The target was a DUF3617 family protein from Hyphomicrobiales, and the sequence used may represent one domain of it.

Target sequence: MVSAILATAEALPASAGQGRLPEALTGLWATEAASCAKPDNDDRVEITRDRIEFFAASCRIDALRQTKAGDYRMDETCEAEGEADAIAGRLIVKGRDRIEIRQGETRHALLRCPKPAAAARSNLQ

Its binding site spanned several strands and adjoining loops, where acidic side chains lay among nonpolar ones. The starting design was a minibinder of 93 residues.

Starting sequence: MEANKENPVELDASKYTQKELVEEGVKLFKKNPGKPLTVKFYIPPGDSIIYSHQVKAKVRKKLAKRGYDASNIKVAHDVDKDGRRIAYIYRAQ

Predicted structure:
């Protein structure tokens, strides 16, 4: 029978993440391309390695677990107007420039915004 | 003087995206300038009080951009007998 399958139990348990998303996911994202260049637009999302900044809310990633390539589960503490709440979140990579962030039944389908004007990329000189 | 929480206008958040819910809220507050108004909805399952804070902030922003006084629009929360979380967005005194 299949008694030898458990020999793979030597695999190290996945360590609970420290709320550090891959650098490749950091930057400005938005629900549509037109929103990327609009100052004060409320459907823009900024992602750092340990935070997700939504309009009118700031979420710290307290723990990060990768369940498979491009699929991240997050324990978050989010704050708005001095009130905080714990949220379970998920980030799914859909492509190089597309992700989905899920919080409960709410889904944010996002595309990567281009970096500020080409002049801001002076390393292209 | 007091917010009209006793007779809220209820919106079904399950029928709207957040953006659409915000637009419905904006319409209601525009039609009722300076009047008591309370808009009630259930927070979507798995979301939090952050969702309702975002809705309130977006409603206030759109009203202010259109020249309406939005400085006294607030949010409050409750839980019904079945454990479902309720948000009230209302004009405070």

The binder met the site mainly through its second helix and the preceding loop. All structures and binding effects described here came from computational prediction, with no laboratory measurement. Each candidate carried several replacements in the binder and was compared with the current lead, initially the starting design.

In this binder, D47E+S48R was predicted to reduce binding. Both new loop residues kept their predecessors' contacts: Glu47 hydrogen-bonded to target Thr106, and Arg48 lay against target Asp85 and Ile87. Binder Pro45, however, lost its packing and backbone hydrogen bond with target Glu105, suggesting that the longer side chains disturbed the loop.

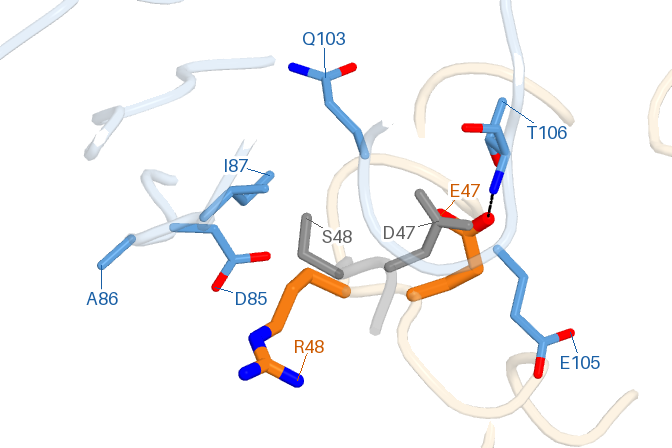
D47E+S48R near target Asp85, Ile87, Glu105 and Thr106, with old side chains in gray, new ones in orange and target residues in blue. In every panel, a dashed line is a polar contact in that particular model; the text counts only contacts that most of the models share.

The next candidate, Q54W+K61N, was expected to hurt binding. On the second helix, Gln54 had touched target Ala57 and hydrogen-bonded to the backbone of target Phe55, whereas Trp54 rested on target His108. Asn61 exchanged the lysine's contacts with target Asp40 and Phe55 for a hydrogen bond to Asp42. Binder Ile50 also lost target Ala80, perhaps because the bulky indole displaced the helix.

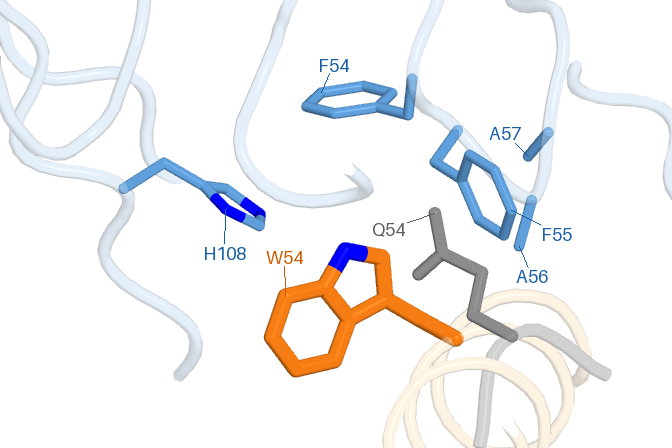
Q54W beside target Phe55, Ala57 and His108.

Given K61A+K62R, predicted binding rose, and this candidate became the current lead. Ala61 gave up the salt bridge to target Asp40 but still packed on Phe55. Arg62 formed a salt bridge with target Asp42, where Lys62 had made no stable contact, and binder Lys65 gained a hydrogen bond to target Asn41. Arginine's broad guanidinium group suits a carboxylate partner, although either replacement could have supplied the gain.

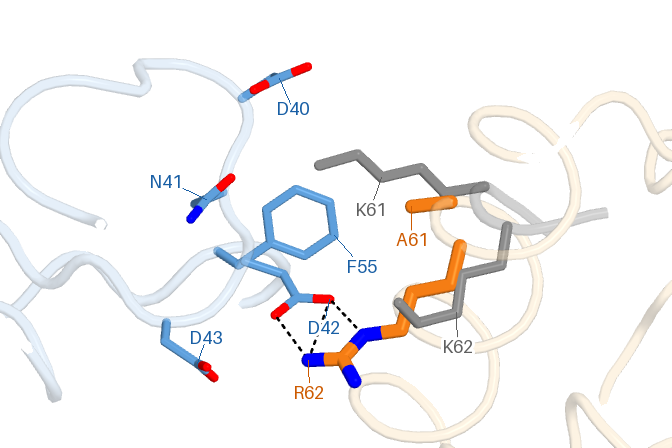
K61A+K62R with target Asp40, Asn41, Asp42 and Phe55.

In the calculations, D47N+I50V+R62S appeared to compromise binding. Asn47 retained the hydrogen bond to target Thr106 and added one to the Gln103 backbone. Ile50 had nestled among target Cys78, Glu79, Ala80 and Ile87, but the shorter valine reached only Cys78 and Ala80. Ser62 lost the bridge to target Asp42. These losses plausibly outweighed the extra bond.

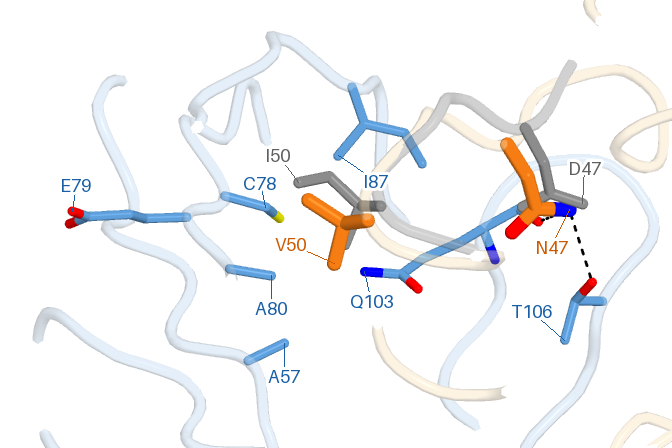
I50V and D47N near target Cys78, Ala80, Ile87, Gln103 and Thr106.

Between I50Y+K56Q+K65T and the current lead, the predicted advantage lay heavily with the lead. Tyr50 abandoned the isoleucine's partners for target Ala57. Removing the two lysines also eliminated salt bridges to target Glu81 and Asp40, and neither substitute engaged the target. Poor fit of the ring and loss of positive charge could both have contributed.

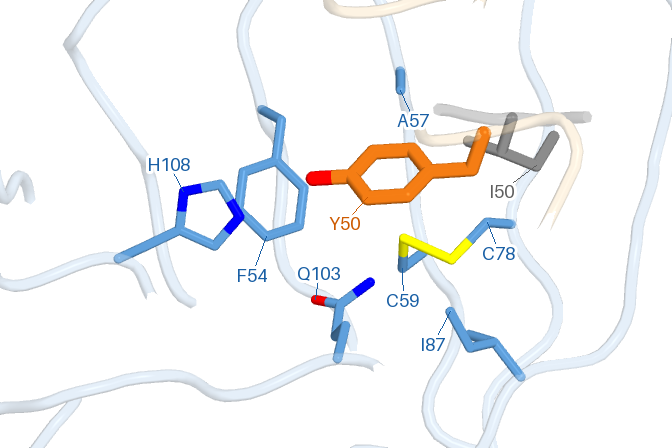
I50Y among target Phe54, Ala57, Cys78 and Ile87.

H53F+K56A left modelled binding essentially unaltered and was not carried forward. Phe53 packed on target Ala80 and Glu81, as the histidine had, and replaced its hydrogen bond to Glu83 with packing. Ala56 lost the salt bridge to target Glu81, but binder Arg60 took it over, which may explain the tolerance.

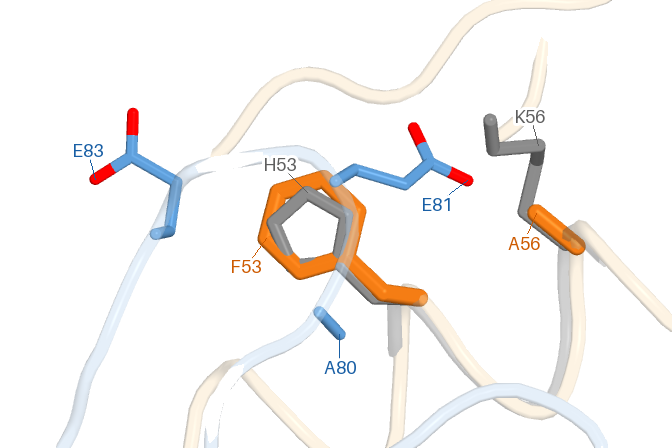
H53F+K56A opposite target Ala80, Glu81 and Glu83.

Attention turned next to Q54M+K58R+R85I, which was predicted to help binding and became the current lead. Met54 kept contact with target Ala57 and extended to target Phe54, a natural partner for a flexible nonpolar chain. Arg58 preserved the lysine's packing on target Asp42 and Phe55 while forming salt bridges to Asp42 and Asp43. Binder position 85, on a strand, made no stable contact immediately before or after the change. The first helix also engaged, with binder Gln18 reaching target His108 and Lys19 reaching target Thr31 and Asp43. Better packing and charge pairing were both plausible causes.

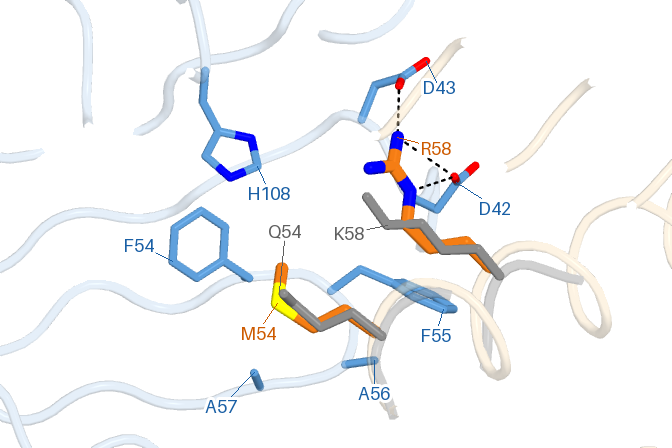
K58R and Q54M with target Asp42, Asp43, Phe54, Phe55 and Ala57.

With K19R+A61S, computed binding stayed about level, and the lead was retained. Arg19 maintained the lysine's salt bridges to target Glu32 and Asp43, though it packed on Thr31 instead of hydrogen-bonding to it. Ser61 lay on target Phe55 just as alanine had. Preserving charge at one position and small size at the other apparently sufficed.

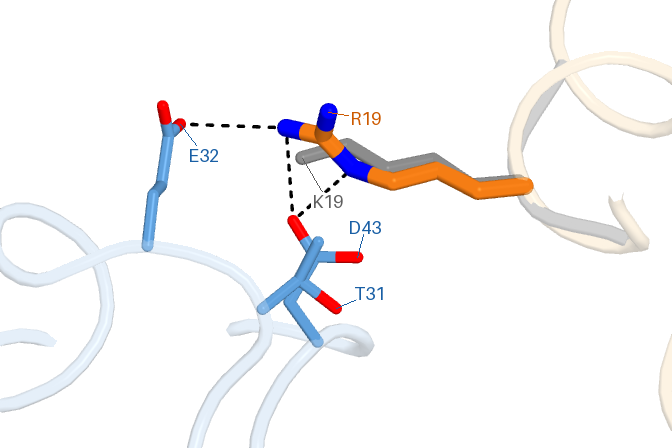
K19R beside target Thr31, Glu32 and Asp43.

According to the prediction, F41Y+I50L+R62E compromised binding severely. Neither residue at binder strand position 41 held a contact with the target. Leu50 kept target Cys78 and gained Ala57, but lost Glu79, Ala80 and Ala84, and the binder shifted on the site. Glu62 forfeited the arginine's salt bridges to target Asp42 and Asp43, which would be expected to repel it.

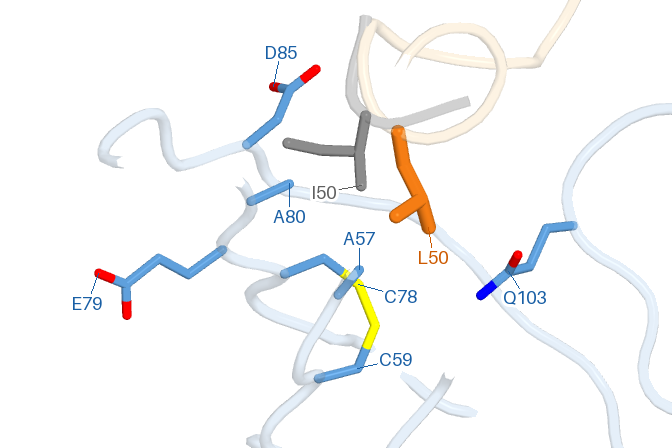
I50L near target Ala57, Cys78, Glu79 and Ala80.

Set against Q18E+I49L+I50F, the current lead held a large predicted advantage. Glu18 only grazed target His108, on which the glutamine had packed, and Leu49 left target Glu83 for a marginal contact with Asp85. Phe50 found many target neighbours, including Phe54, Ala57, Cys59, Cys78 and Ile87, but lost Glu79, Ala80 and Ala84. Binder Pro45 also detached from target Glu105. The ring may have been accommodated at the expense of the surrounding interface.

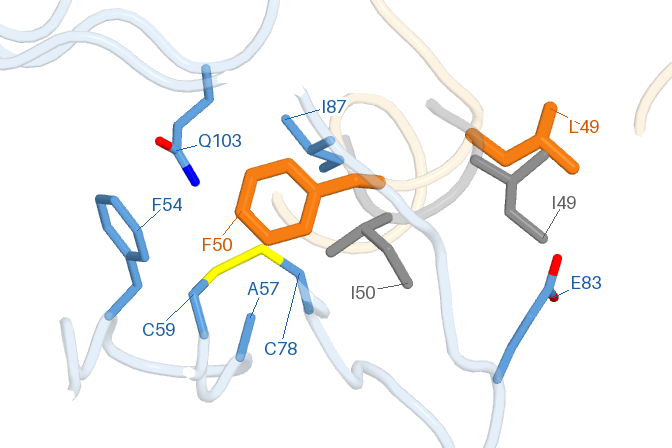
I50F and I49L with target Phe54, Cys59, Cys78, Glu83 and Ile87.

In this binder, S48L+I50V+R62F sharply reduced predicted binding. Leu48 touched target Asp85, as serine had. Val50 lost target Glu79 but gained packing and a backbone hydrogen bond with Asp85. Phe62 made no lasting contact, so the salt bridges to target Asp42 and Asp43 disappeared. This repeated the pairing of valine at 50 with loss of Arg62, leaving their effects unseparated.

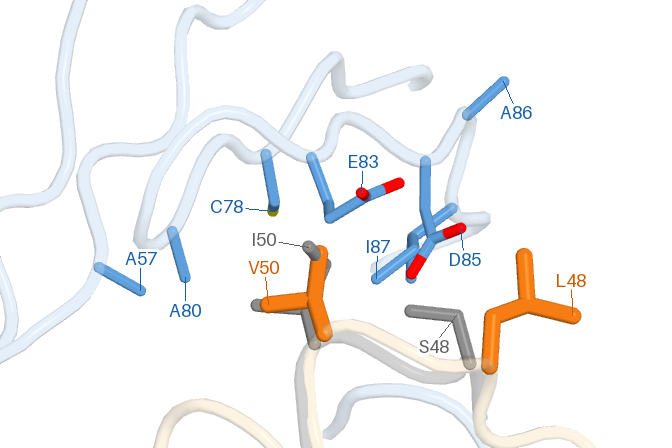
I50V and S48L near target Cys78, Ala80 and Asp85.

The following candidate, D47S+I49V+R58H, was computed to hurt binding. Ser47 bonded to the backbone of target Gln103 but lost Thr106, and Val49 scarcely reached target Glu83. His58 still packed on target Asp42 and Phe55, yet offered only a hydrogen bond to Asp42 in place of the salt bridges. Being shorter and mostly uncharged, histidine was probably a poor substitute for arginine here.

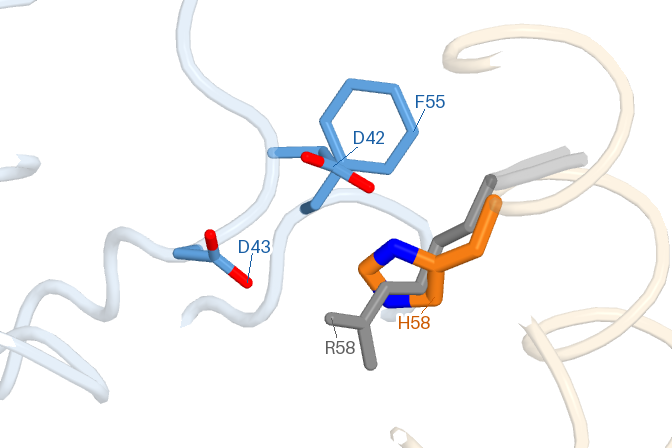
R58H facing target Asp42, Asp43 and Phe55.

Given P44H+D47H+R58E, modelled binding dropped steeply. In the loop, His44 hydrogen-bonded to target Glu105, whereas proline had only brushed Thr106. His47 kept the bond to target Thr106 and added others to the nearby backbone, although binder Pro45 lost its hold on Glu105. Glu58 replaced salt bridges with a negative charge close to target Asp42, and the new hydrogen bonds seemingly could not compensate.

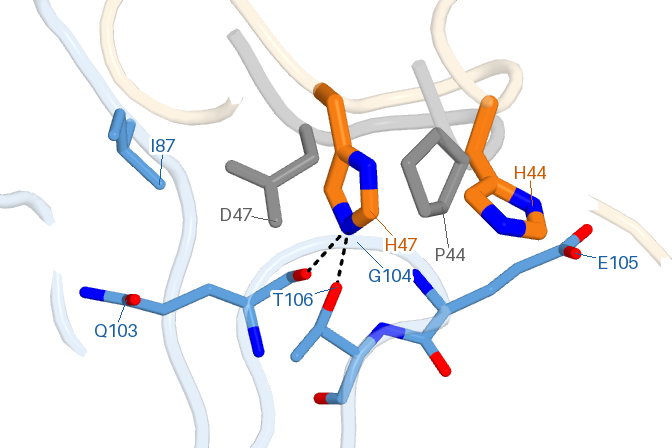
D47H and P44H along target Gln103, Gly104, Glu105 and Thr106.

In the calculations, S48K+Y51S appeared to compromise binding greatly. Lys48 packed on target Asp85 like the serine, without forming a salt bridge. On the second helix, Ser51 largely relinquished the tyrosine's packing on target Thr106. Binder Pro45 lost target Glu105 and Asp47 lost target Gln103, so either replacement may have unseated the loop.

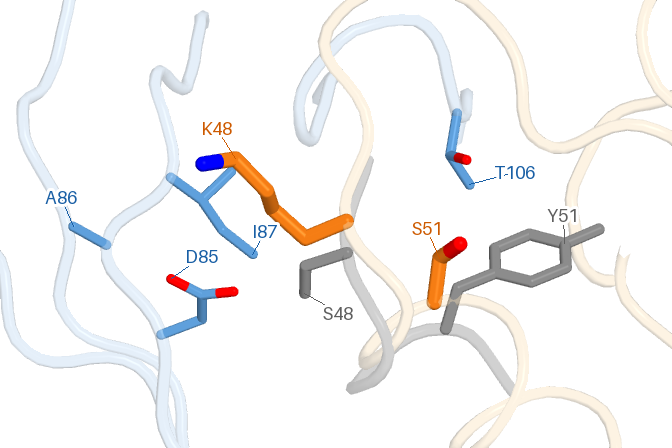
S48K+Y51S near target Asp85, Ile87 and Thr106.

Between K19R+S48L+R58Y and the current lead, the prediction strongly favored the lead. Arg19 kept only the bridge to target Asp43, and Leu48 moved from target Asp85 to Ile87. Tyr58 preserved the packing on target Asp42 and Phe55 but could form no salt bridges. Since K19R had been tolerated earlier, the other two replacements were the likelier causes.

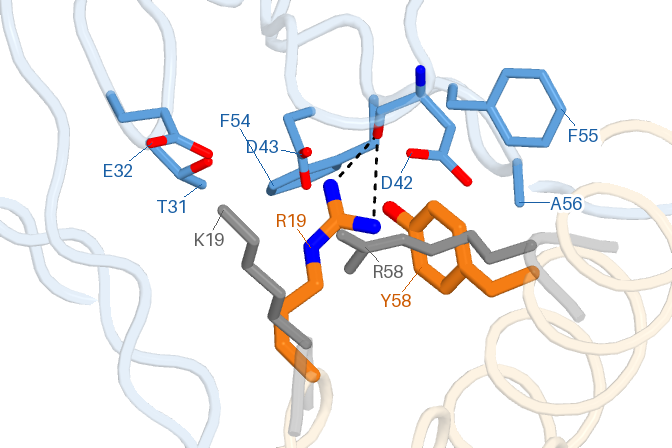
K19R and R58Y with target Thr31, Glu32, Asp42, Asp43 and Phe55.

A57F+A61G was predicted to reduce binding markedly. Binder Ala57 had lightly touched target Phe55 and Ala56, whereas the new phenylalanine packed on both and on Glu81. Gly61 lost contact with target Phe55, and binder Lys19 lost target Thr31 and Glu32. The ring may have wedged the partners apart, while glycine tends to destabilize a helix.

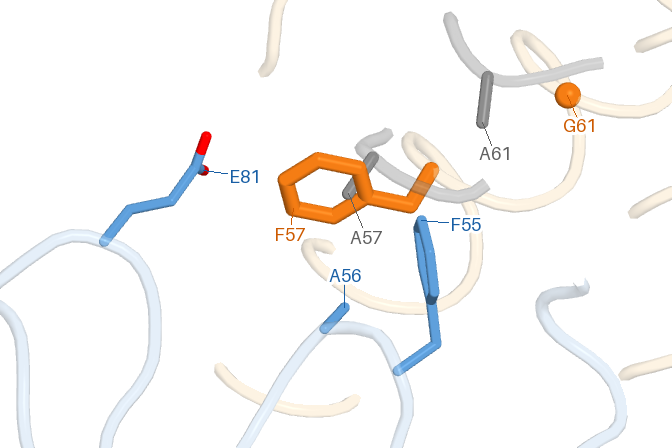
A57F+A61G against target Phe55, Ala56 and Glu81.

The best design overall was therefore the lead carrying Q54M+K58R+K61A+K62R+R85I. It was predicted to bind far better than the starting design, and its interface was modelled with confidence.

Final sequence: MEANKENPVELDASKYTQKELVEEGVKLFKKNPGKPLTVKFYIPPGDSIIYSHMVKARVRARLAKRGYDASNIKVAHDVDKDGRIIAYIYRAQ

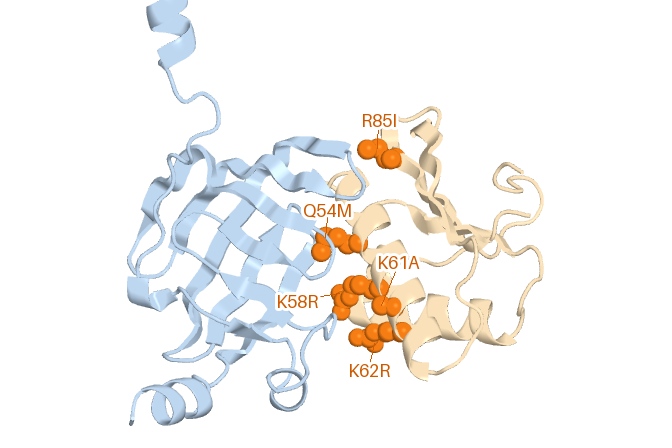
The final complex, with the target in pale blue, the binder in pale orange and side chains that differ from the start as orange spheres.

Because replacements were always made together, the preferences at individual positions remained inferences. The predictions favored positive charge facing the target's acidic loops: arginine at binder positions 58 and 62 for target Asp42 and Asp43, and lysine or arginine at 19 for target Glu32 and Asp43. Target Glu81 accepted a basic partner from either binder position 56 or 60. Along the second helix, the predictions favored isoleucine at 50 against target Cys78 and Ala80, methionine at 54 against target Phe54 and Ala57, histidine or phenylalanine at 53, and small residues near target Phe55, namely alanine at 57 and alanine or serine at 61. They also favored leaving binder Pro45, Asp47, Ser48, Ile49 and Tyr51 in place beside target Glu83, Asp85, Glu105 and Thr106.

The changes to avoid, judging from the candidates with weaker predicted binding, were neutral or acidic residues at 58 and 62, any of the tested substitutes for Ile50, long side chains at 48, bulky rings at 54 or 57, and glycine at 61. Added contacts repeatedly failed to improve predicted binding when the existing salt bridges or loop contacts were lost alongside them.